The target was 30S ribosomal protein S30 from Cytophagales, possibly just one domain of it: MNYTENYKGIKVDIQSVDMNVGDSVQQEVRSCLDKLLRFTPEIIWADVYFKTEGSGNTNNTVGMKLGVPGNDVFAEDNGENLVPMLKSVTDKLVRQLQKNKG

The starting binder was a nanobody, numbered sequentially along its chain: QVKLEESGGGSVQAGGSLRLSCAASGHTFSNSVMGWFRQVPGKEREGVARIRRDYGIIWYADSVRDRFTISQDNAKNTVYLQMNSLKLEDTAIYYCTLSYYKYEGYWRYIRVWGQGTQVTVSS

In silico complex, binder last:
Amino acid sequence: MNYTENYKGIKVDIQSVDMNVGDSVQQEVRSCLDKLLRFTPEIIWADVYFKTEGSGNTNNTVGMKLGVPGNDVFAEDNGENLVPMLKSVTDKLVRQLQKNKG
Amino acid sequence: QVKLEESGGGSVQAGGSLRLSCAASGHTFSNSVMGWFRQVPGKEREGVARIRRDYGIIWYADSVRDRFTISQDNAKNTVYLQMNSLKLEDTAIYYCTLSYYKYEGYWRYIRVWGQGTQVTVSS
Repeated sequence: MNYTENYKGIKVDIQSVDMNVGDSVQQEVRSCLDKLLRFTPEIIWADVYFKTEGSGNTNNTVGMKLGVPGNDVFAEDNGENLVPMLKSVTDKLVRQLQKNKG
Repeated sequence: QVKLEESGGGSVQAGGSLRLSCAASGHTFSNSVMGWFRQVPGKEREGVARIRRDYGIIWYADSVRDRFTISQDNAKNTVYLQMNSLKLEDTAIYYCTLSYYKYEGYWRYIRVWGQGTQVTVSS
């Protein structure tokens, strides 16, 4: 599925393969972006992707790429539960943004 | 072309206050970020405070949090930095910045810098 919104001036693109991304996961993406904005107000776009590998919903991938000043930043995680994985991806992105202060 | 007009710098004793102003002209500021960086000679430039204007989203460096306040007057395309409880380490050249993204087949990041304003804090 493909989903696009403007969230606080961020162009957010969500893509999923072989799964639907429901309202609770979409809300978690917004919460993650709110956290990321605390470390840089200069996010212009976010590309978020979800995919599952295999038939059991136990091997999923969540990735996020942010358009920010300088080089874009990217993180991903693998696991079963999408919301904790989004939080893990967000924490990895926070660490990258902290290295790029200013 | 975007132009930034800075004012408000100067000298003050430790514990004192200063207010910086930065007015932008020549561009619409939808979805833009304004704020200040500062530079001590011999050191890298560091972010101080920035505001995402249309959404009021504010970032502060840890070293100035709770002492500095960034605010805006959108009708005047102006941002302000109220600097309270100033310390010797706040001595620096403060540069107003305006950042925005422009789409020209790909996203182009543009950051405009002011000429810089000296802030000197003495004991």

The site centred on the target's Pro41–Glu42–Ile43 loop, flanked by loop residues Lys8, Gly9 and Pro69, helical Leu37 and Phe39, and strand residues Ile44 and Trp45. All structures and binding effects here came from prediction, not measurement. Each variant was built from and compared with the best design so far, called the reference.

## Variant 1: R53V, Y101W

Benchmarked against the start, this pair ranked higher for predicted binding and became the reference. In CDR3, Tyr101 had touched target Ile44 and hydrogen-bonded to Glu42's backbone. Trp101 gave up that bond but spread across Ile44, Gly67, Val68 and Pro69, a mostly nonpolar patch suited to a larger ring. CDR2 position 53 made no steady contact either way, and binder Asn31 lost its bond to target Gly9. The swaps shared the credit.

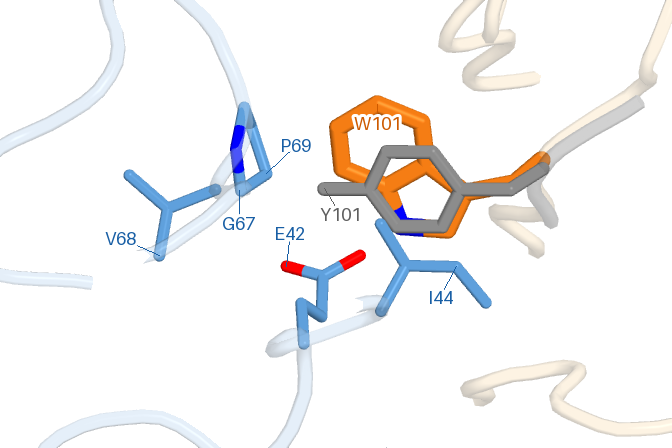
Y101W beside target Glu42, Ile44 and Gly67–Pro69, with the old side chain gray, the new one orange and target residues blue. Only one of the repeated predictions is pictured each time, with dashes for its possible hydrogen bonds; the text follows the consensus of the predictions, so the two can differ.

## Variant 2: V33T, D54E, Y109F

The computed verdict was much worse binding, with no reliable pose. Val33 (CDR1) had rested against target Pro41 and Glu42, while Asp54 (CDR2) had no steady contact. Tyr109 (CDR3) had touched Pro69 and hydrogen-bonded to Glu42, a bond phenylalanine cannot make. No single swap could be blamed.

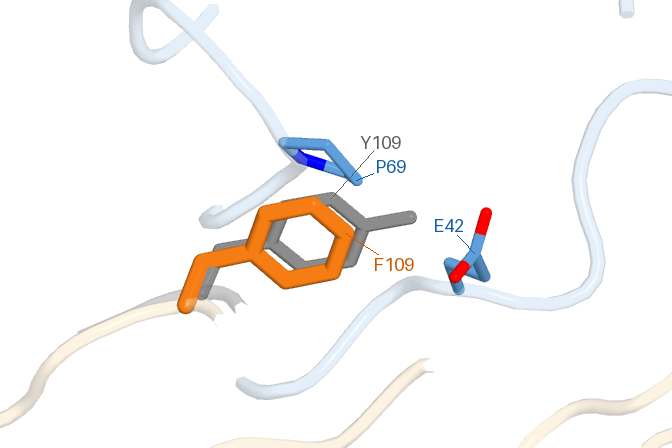
Y109F laid onto the reference pose, near target Glu42 and Pro69.

## Variant 3: I57P, S99Q, Y109L

I read these swaps as a large loss for predicted binding, and the model could not place the nanobody convincingly. Ile57 (CDR2) had leaned on target Lys8 and Leu37, while Ser99 and Tyr109 (CDR3) had hydrogen-bonded to Glu42. Proline could have distorted CDR2, glutamine crowded the interface, or leucine covered too little.

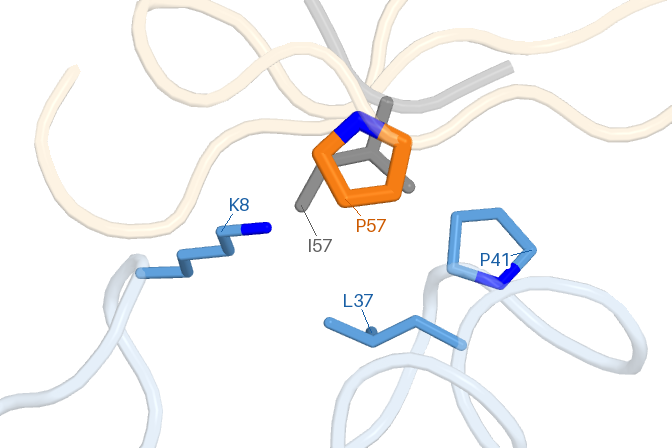
I57P near target Lys8, Leu37 and Pro41.

## Variant 4: Y55E, I57V

With these CDR2 swaps, interaction was predicted to be strongly disfavoured, and no dependable pose emerged. Tyr55 had covered target Lys8 and Gly9 and hydrogen-bonded to Gly9's backbone. Replacing its ring with a charge while shortening Ile57 plausibly stripped packing from that loop.

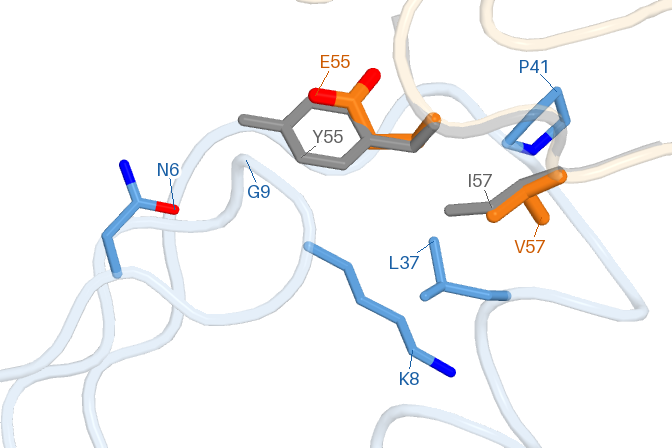
Y55E and I57V laid onto the reference pose, near target Lys8, Gly9 and Leu37.

## Variant 5: V33T

Against the reference, V33T ranked about equally for predicted binding and was not kept. Threonine, shaped like valine but more polar, retained the contact with target Glu42 and lost Pro41. That contact seemed dispensable, and V33T alone did not explain variant 2.

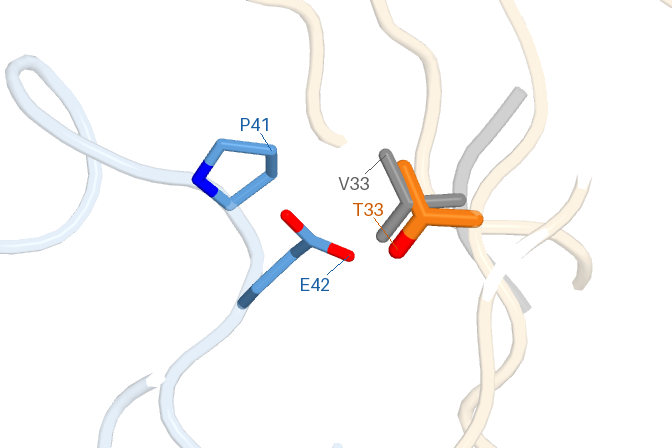
V33T beside target Pro41 and Glu42.

## Variant 6: I57M, Y109N

Predicted binding worsened sharply, leaving no trustworthy pose. Methionine replaced the branched side chain against target Lys8 and Leu37 with a flexible one. Asparagine removed the ring that had lain on Glu42 and Pro69. Either could have loosened the fit.

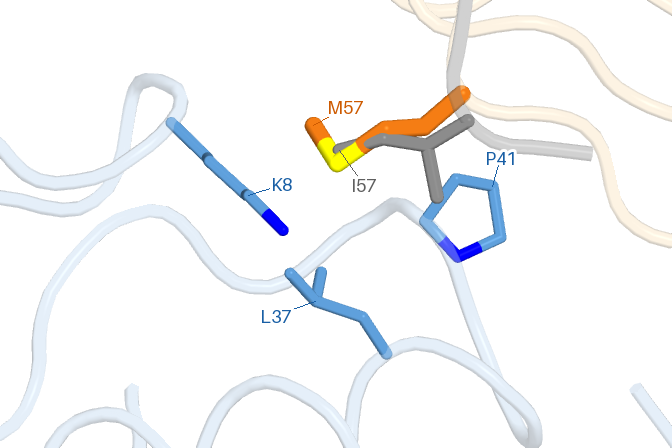
I57M near target Lys8, Leu37 and Pro41.

## Variant 7: W101Y

As I saw it, this reversal was a major loss for modelled binding. Without tryptophan over target Ile44 and Gly67–Pro69, the pose became uncertain. This isolated Trp101 as important, probably for its broad surface, at least with Val53 present. The starting binder had held a pose with Tyr101 and Arg53, which the contacts did not explain.

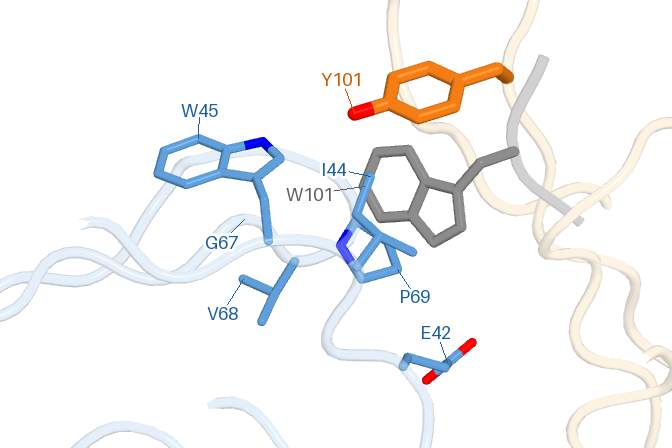
W101Y near target Glu42, Ile44, Trp45 and Gly67–Pro69.

## Variant 8: R52Y, Y109V, R111K

Under these swaps, the predicted interaction was heavily disfavoured and no clear pose remained. Arg52 (CDR2) had hydrogen-bonded to the target backbone at Lys8, Gly9, Pro41 and Ile43, a network tyrosine's lone hydroxyl was unlikely to reproduce. Target Glu42 also lost Tyr109 as a partner, and the salt-bridging Arg111 (CDR3) became lysine. Any of these could have mattered.

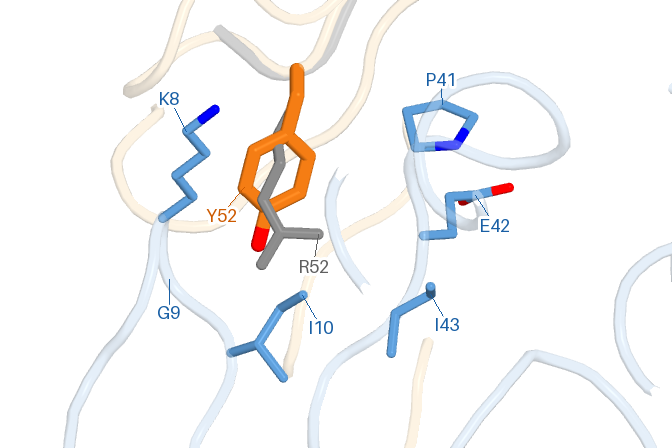
R52Y laid onto the reference pose, among target Lys8–Ile10 and Pro41–Ile43.

## Variant 9: R50W, W101M

Compared with the reference, this pair ranked lower for predicted binding and adopted a different pose. Arg50 (CDR2) had formed a salt bridge with target Glu42, touched Pro41 and hydrogen-bonded to Gly102's backbone. Trp50 instead sat on Ile44, Trp45 and Gly67, partly where Trp101 had been, while Met101 moved to target Tyr49, Lys65 and Phe74. The new packing apparently did not repay what was lost.

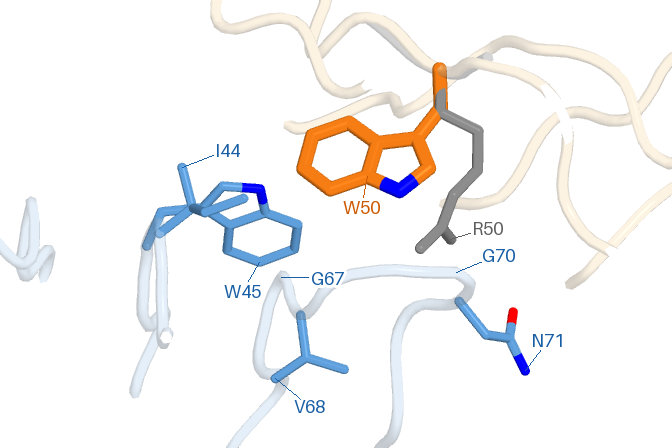
R50W with the old binder laid onto the new pose, near target Ile44, Trp45 and Gly67.

## Variant 10: W107Y

The computed verdict on W107Y was improved binding, making it the new reference. At this CDR3 position, tyrosine kept tryptophan's contacts with target Ile44 and Trp45 and added Lys11. A slimmer ring with a polar tip may have better suited a strand surface bordered by lysine.

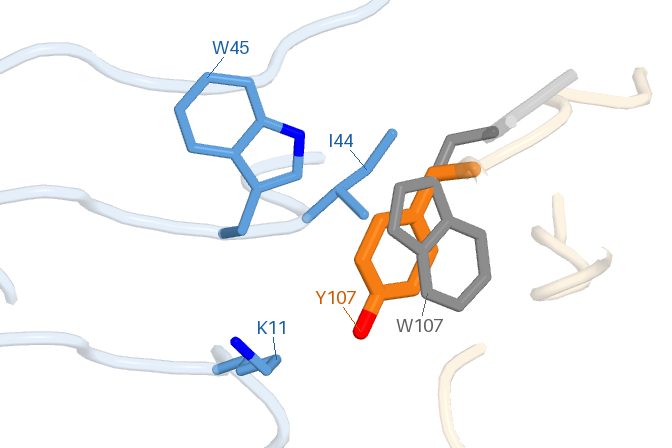
W107Y against target Lys11, Ile44 and Trp45.

## Variant 11: Y55E

I took Y55E alone as a large loss for predicted binding. Glutamate only grazed target Lys8 and Gly9, losing tyrosine's packing and backbone hydrogen bond. A nearby lysine did not make an acid welcome, presumably because the ring fitted the exposed backbone at glycine better. This swap could have been enough to explain variant 4.

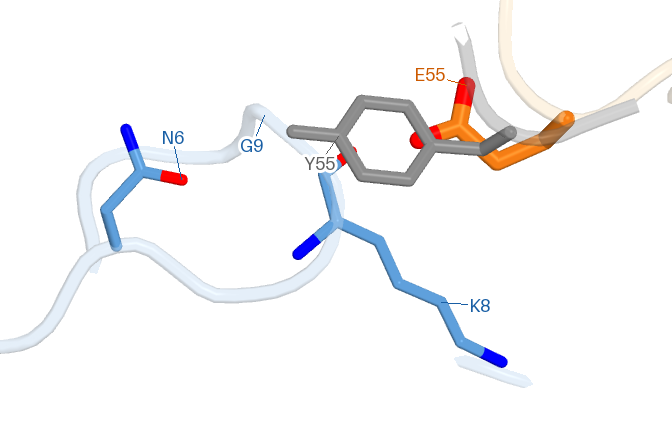
Y55E near target Asn6, Lys8 and Gly9.

## Variant 12: R52N

With R52N, the modelled interaction was disfavoured. Asparagine merely brushed target Pro41, losing arginine's backbone hydrogen bonds and its contact with Leu37. It was probably too short to bridge the target's loops. Binder Asn31 regained its bond to Gly9 and Trp101 picked up Val68 and Pro69, without making up the difference.

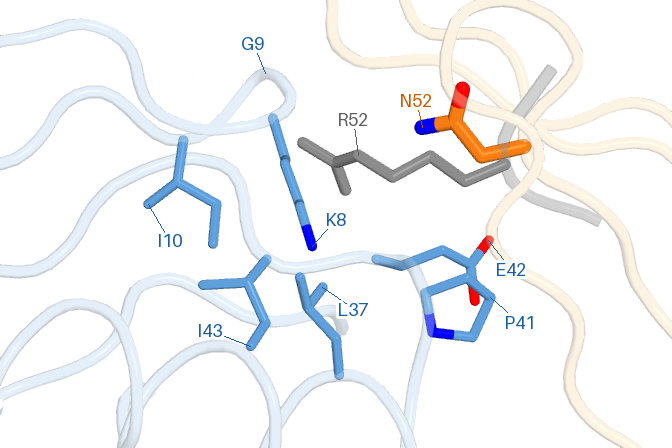
R52N near target Lys8, Gly9, Leu37 and Pro41–Ile43.

## Variant 13: N31Q, S99G, Y109F

Set against the reference, this trio ranked higher for predicted binding and replaced it. Gln31 (CDR1) only skimmed the target, much like Asn31. Gly99 and Phe109 both gave up hydrogen bonds to target Glu42, but Phe109 still lay on Glu42, Ile44 and Pro69, and binder Arg50 gained packing against Glu42.

Removing the hydroxyls may have let arginine settle closer, though no swap was isolated. Since Phe109 was tolerated here, suspicion for variant 2 shifted toward D54E or that particular combination.

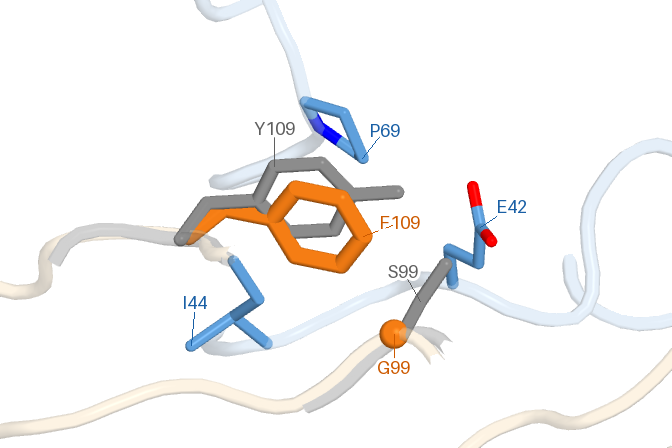
S99G and Y109F near target Glu42, Ile44 and Pro69.

## Variant 14: R111D

Computed binding worsened greatly, and the pose was no longer credible. Aspartate removed Arg111's salt bridge and put a negative charge near target Glu42, likely turning attraction into repulsion.

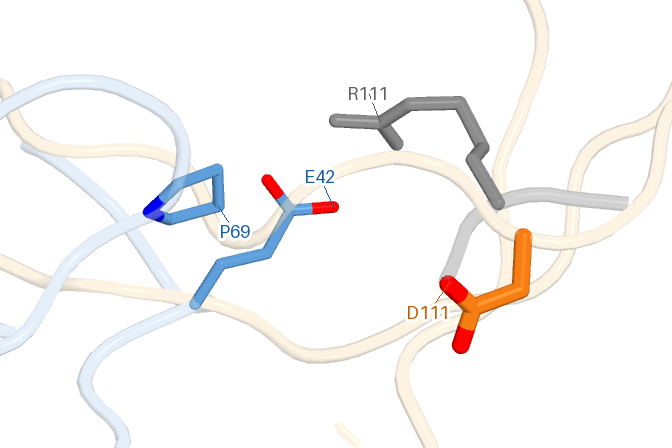
R111D laid onto the reference pose, near target Glu42 and Pro69.

## Variant 15: I57T, R111M

To my eye, this pair was a severe loss for predicted binding, again without a settled pose. Threonine offered less nonpolar surface to target Lys8 and Leu37, and neutral methionine could not form a salt bridge with Glu42. That fitted a need for charge at binder position 111, but I57T confounded the test.

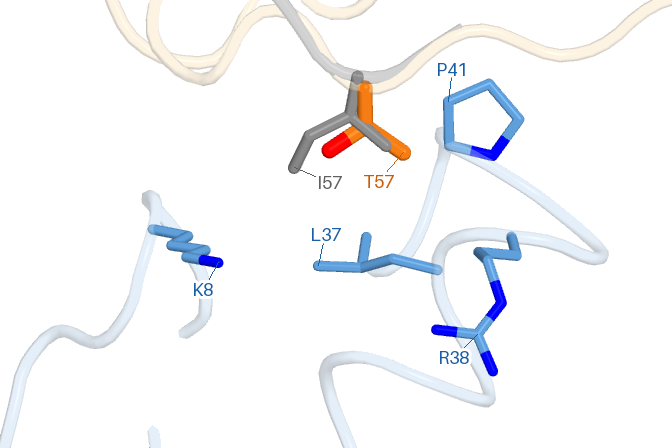
I57T laid onto the reference pose, near target Lys8, Leu37, Arg38 and Pro41.

## Variant 16: R50G, R52K, Y55F

Under these CDR2 swaps, interaction was predicted to be strongly disfavoured, with no convincing pose. Glycine removed Arg50's salt bridge to target Glu42, lysine offered fewer backbone hydrogen bonds than Arg52, and phenylalanine lacked Tyr55's hydroxyl near Gly9. Their separate costs remained unknown.

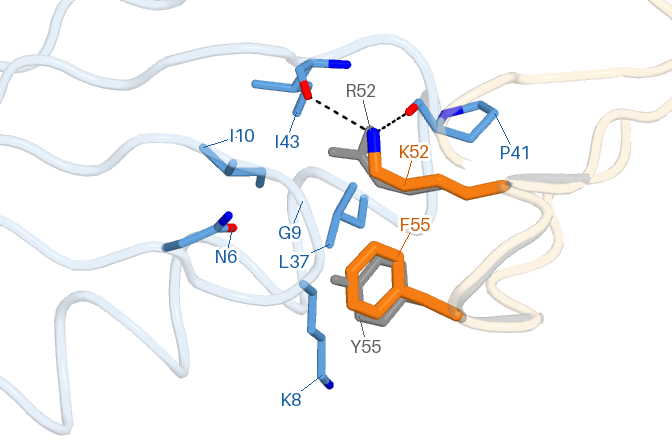
R52K and Y55F near target Lys8, Gly9, Leu37, Pro41 and Ile43.

## What the target wanted

The best design was variant 13, carrying N31Q, R53V, S99G, Y101W, W107Y and Y109F: QVKLEESGGGSVQAGGSLRLSCAASGHTFSQSVMGWFRQVPGKEREGVARIRVDYGIIWYADSVRDRFTISQDNAKNTVYLQMNSLKLEDTAIYYCTLGYWKYEGYYRFIRVWGQGTQVTVSS

Its predicted binding ranked far above the start, with a confidently modelled interface.

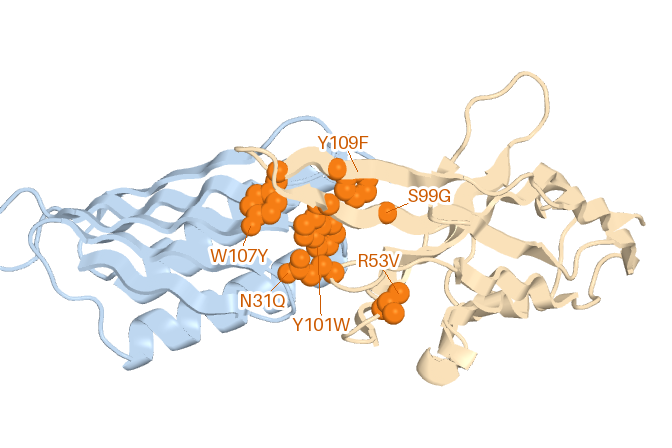
The final complex, with the target pale blue, the binder pale orange and changed side chains as orange spheres.

The predictions favoured arginines at binder positions 50 and 111 to pair with target Glu42, and Arg52 to reach the backbone of both target loops. Around that polar centre they favoured aromatics: Tyr55 over Lys8 and Gly9, Trp101 on Ile44, Tyr107 against Lys11, Ile44 and Trp45, and Phe109 over Glu42, Ile44 and Pro69. Binder Ile57 and Trp59 supplied nonpolar packing near Leu37 and Phe39, though Ile57 was never changed alone and Trp59 never changed at all.

The clearest things to avoid were acids at binder positions 55 and 111, a short side chain at 52 and a smaller ring at 101. Position 33 tolerated threonine, and the hydroxyls at 99 and 109 were dispensable in the final combination.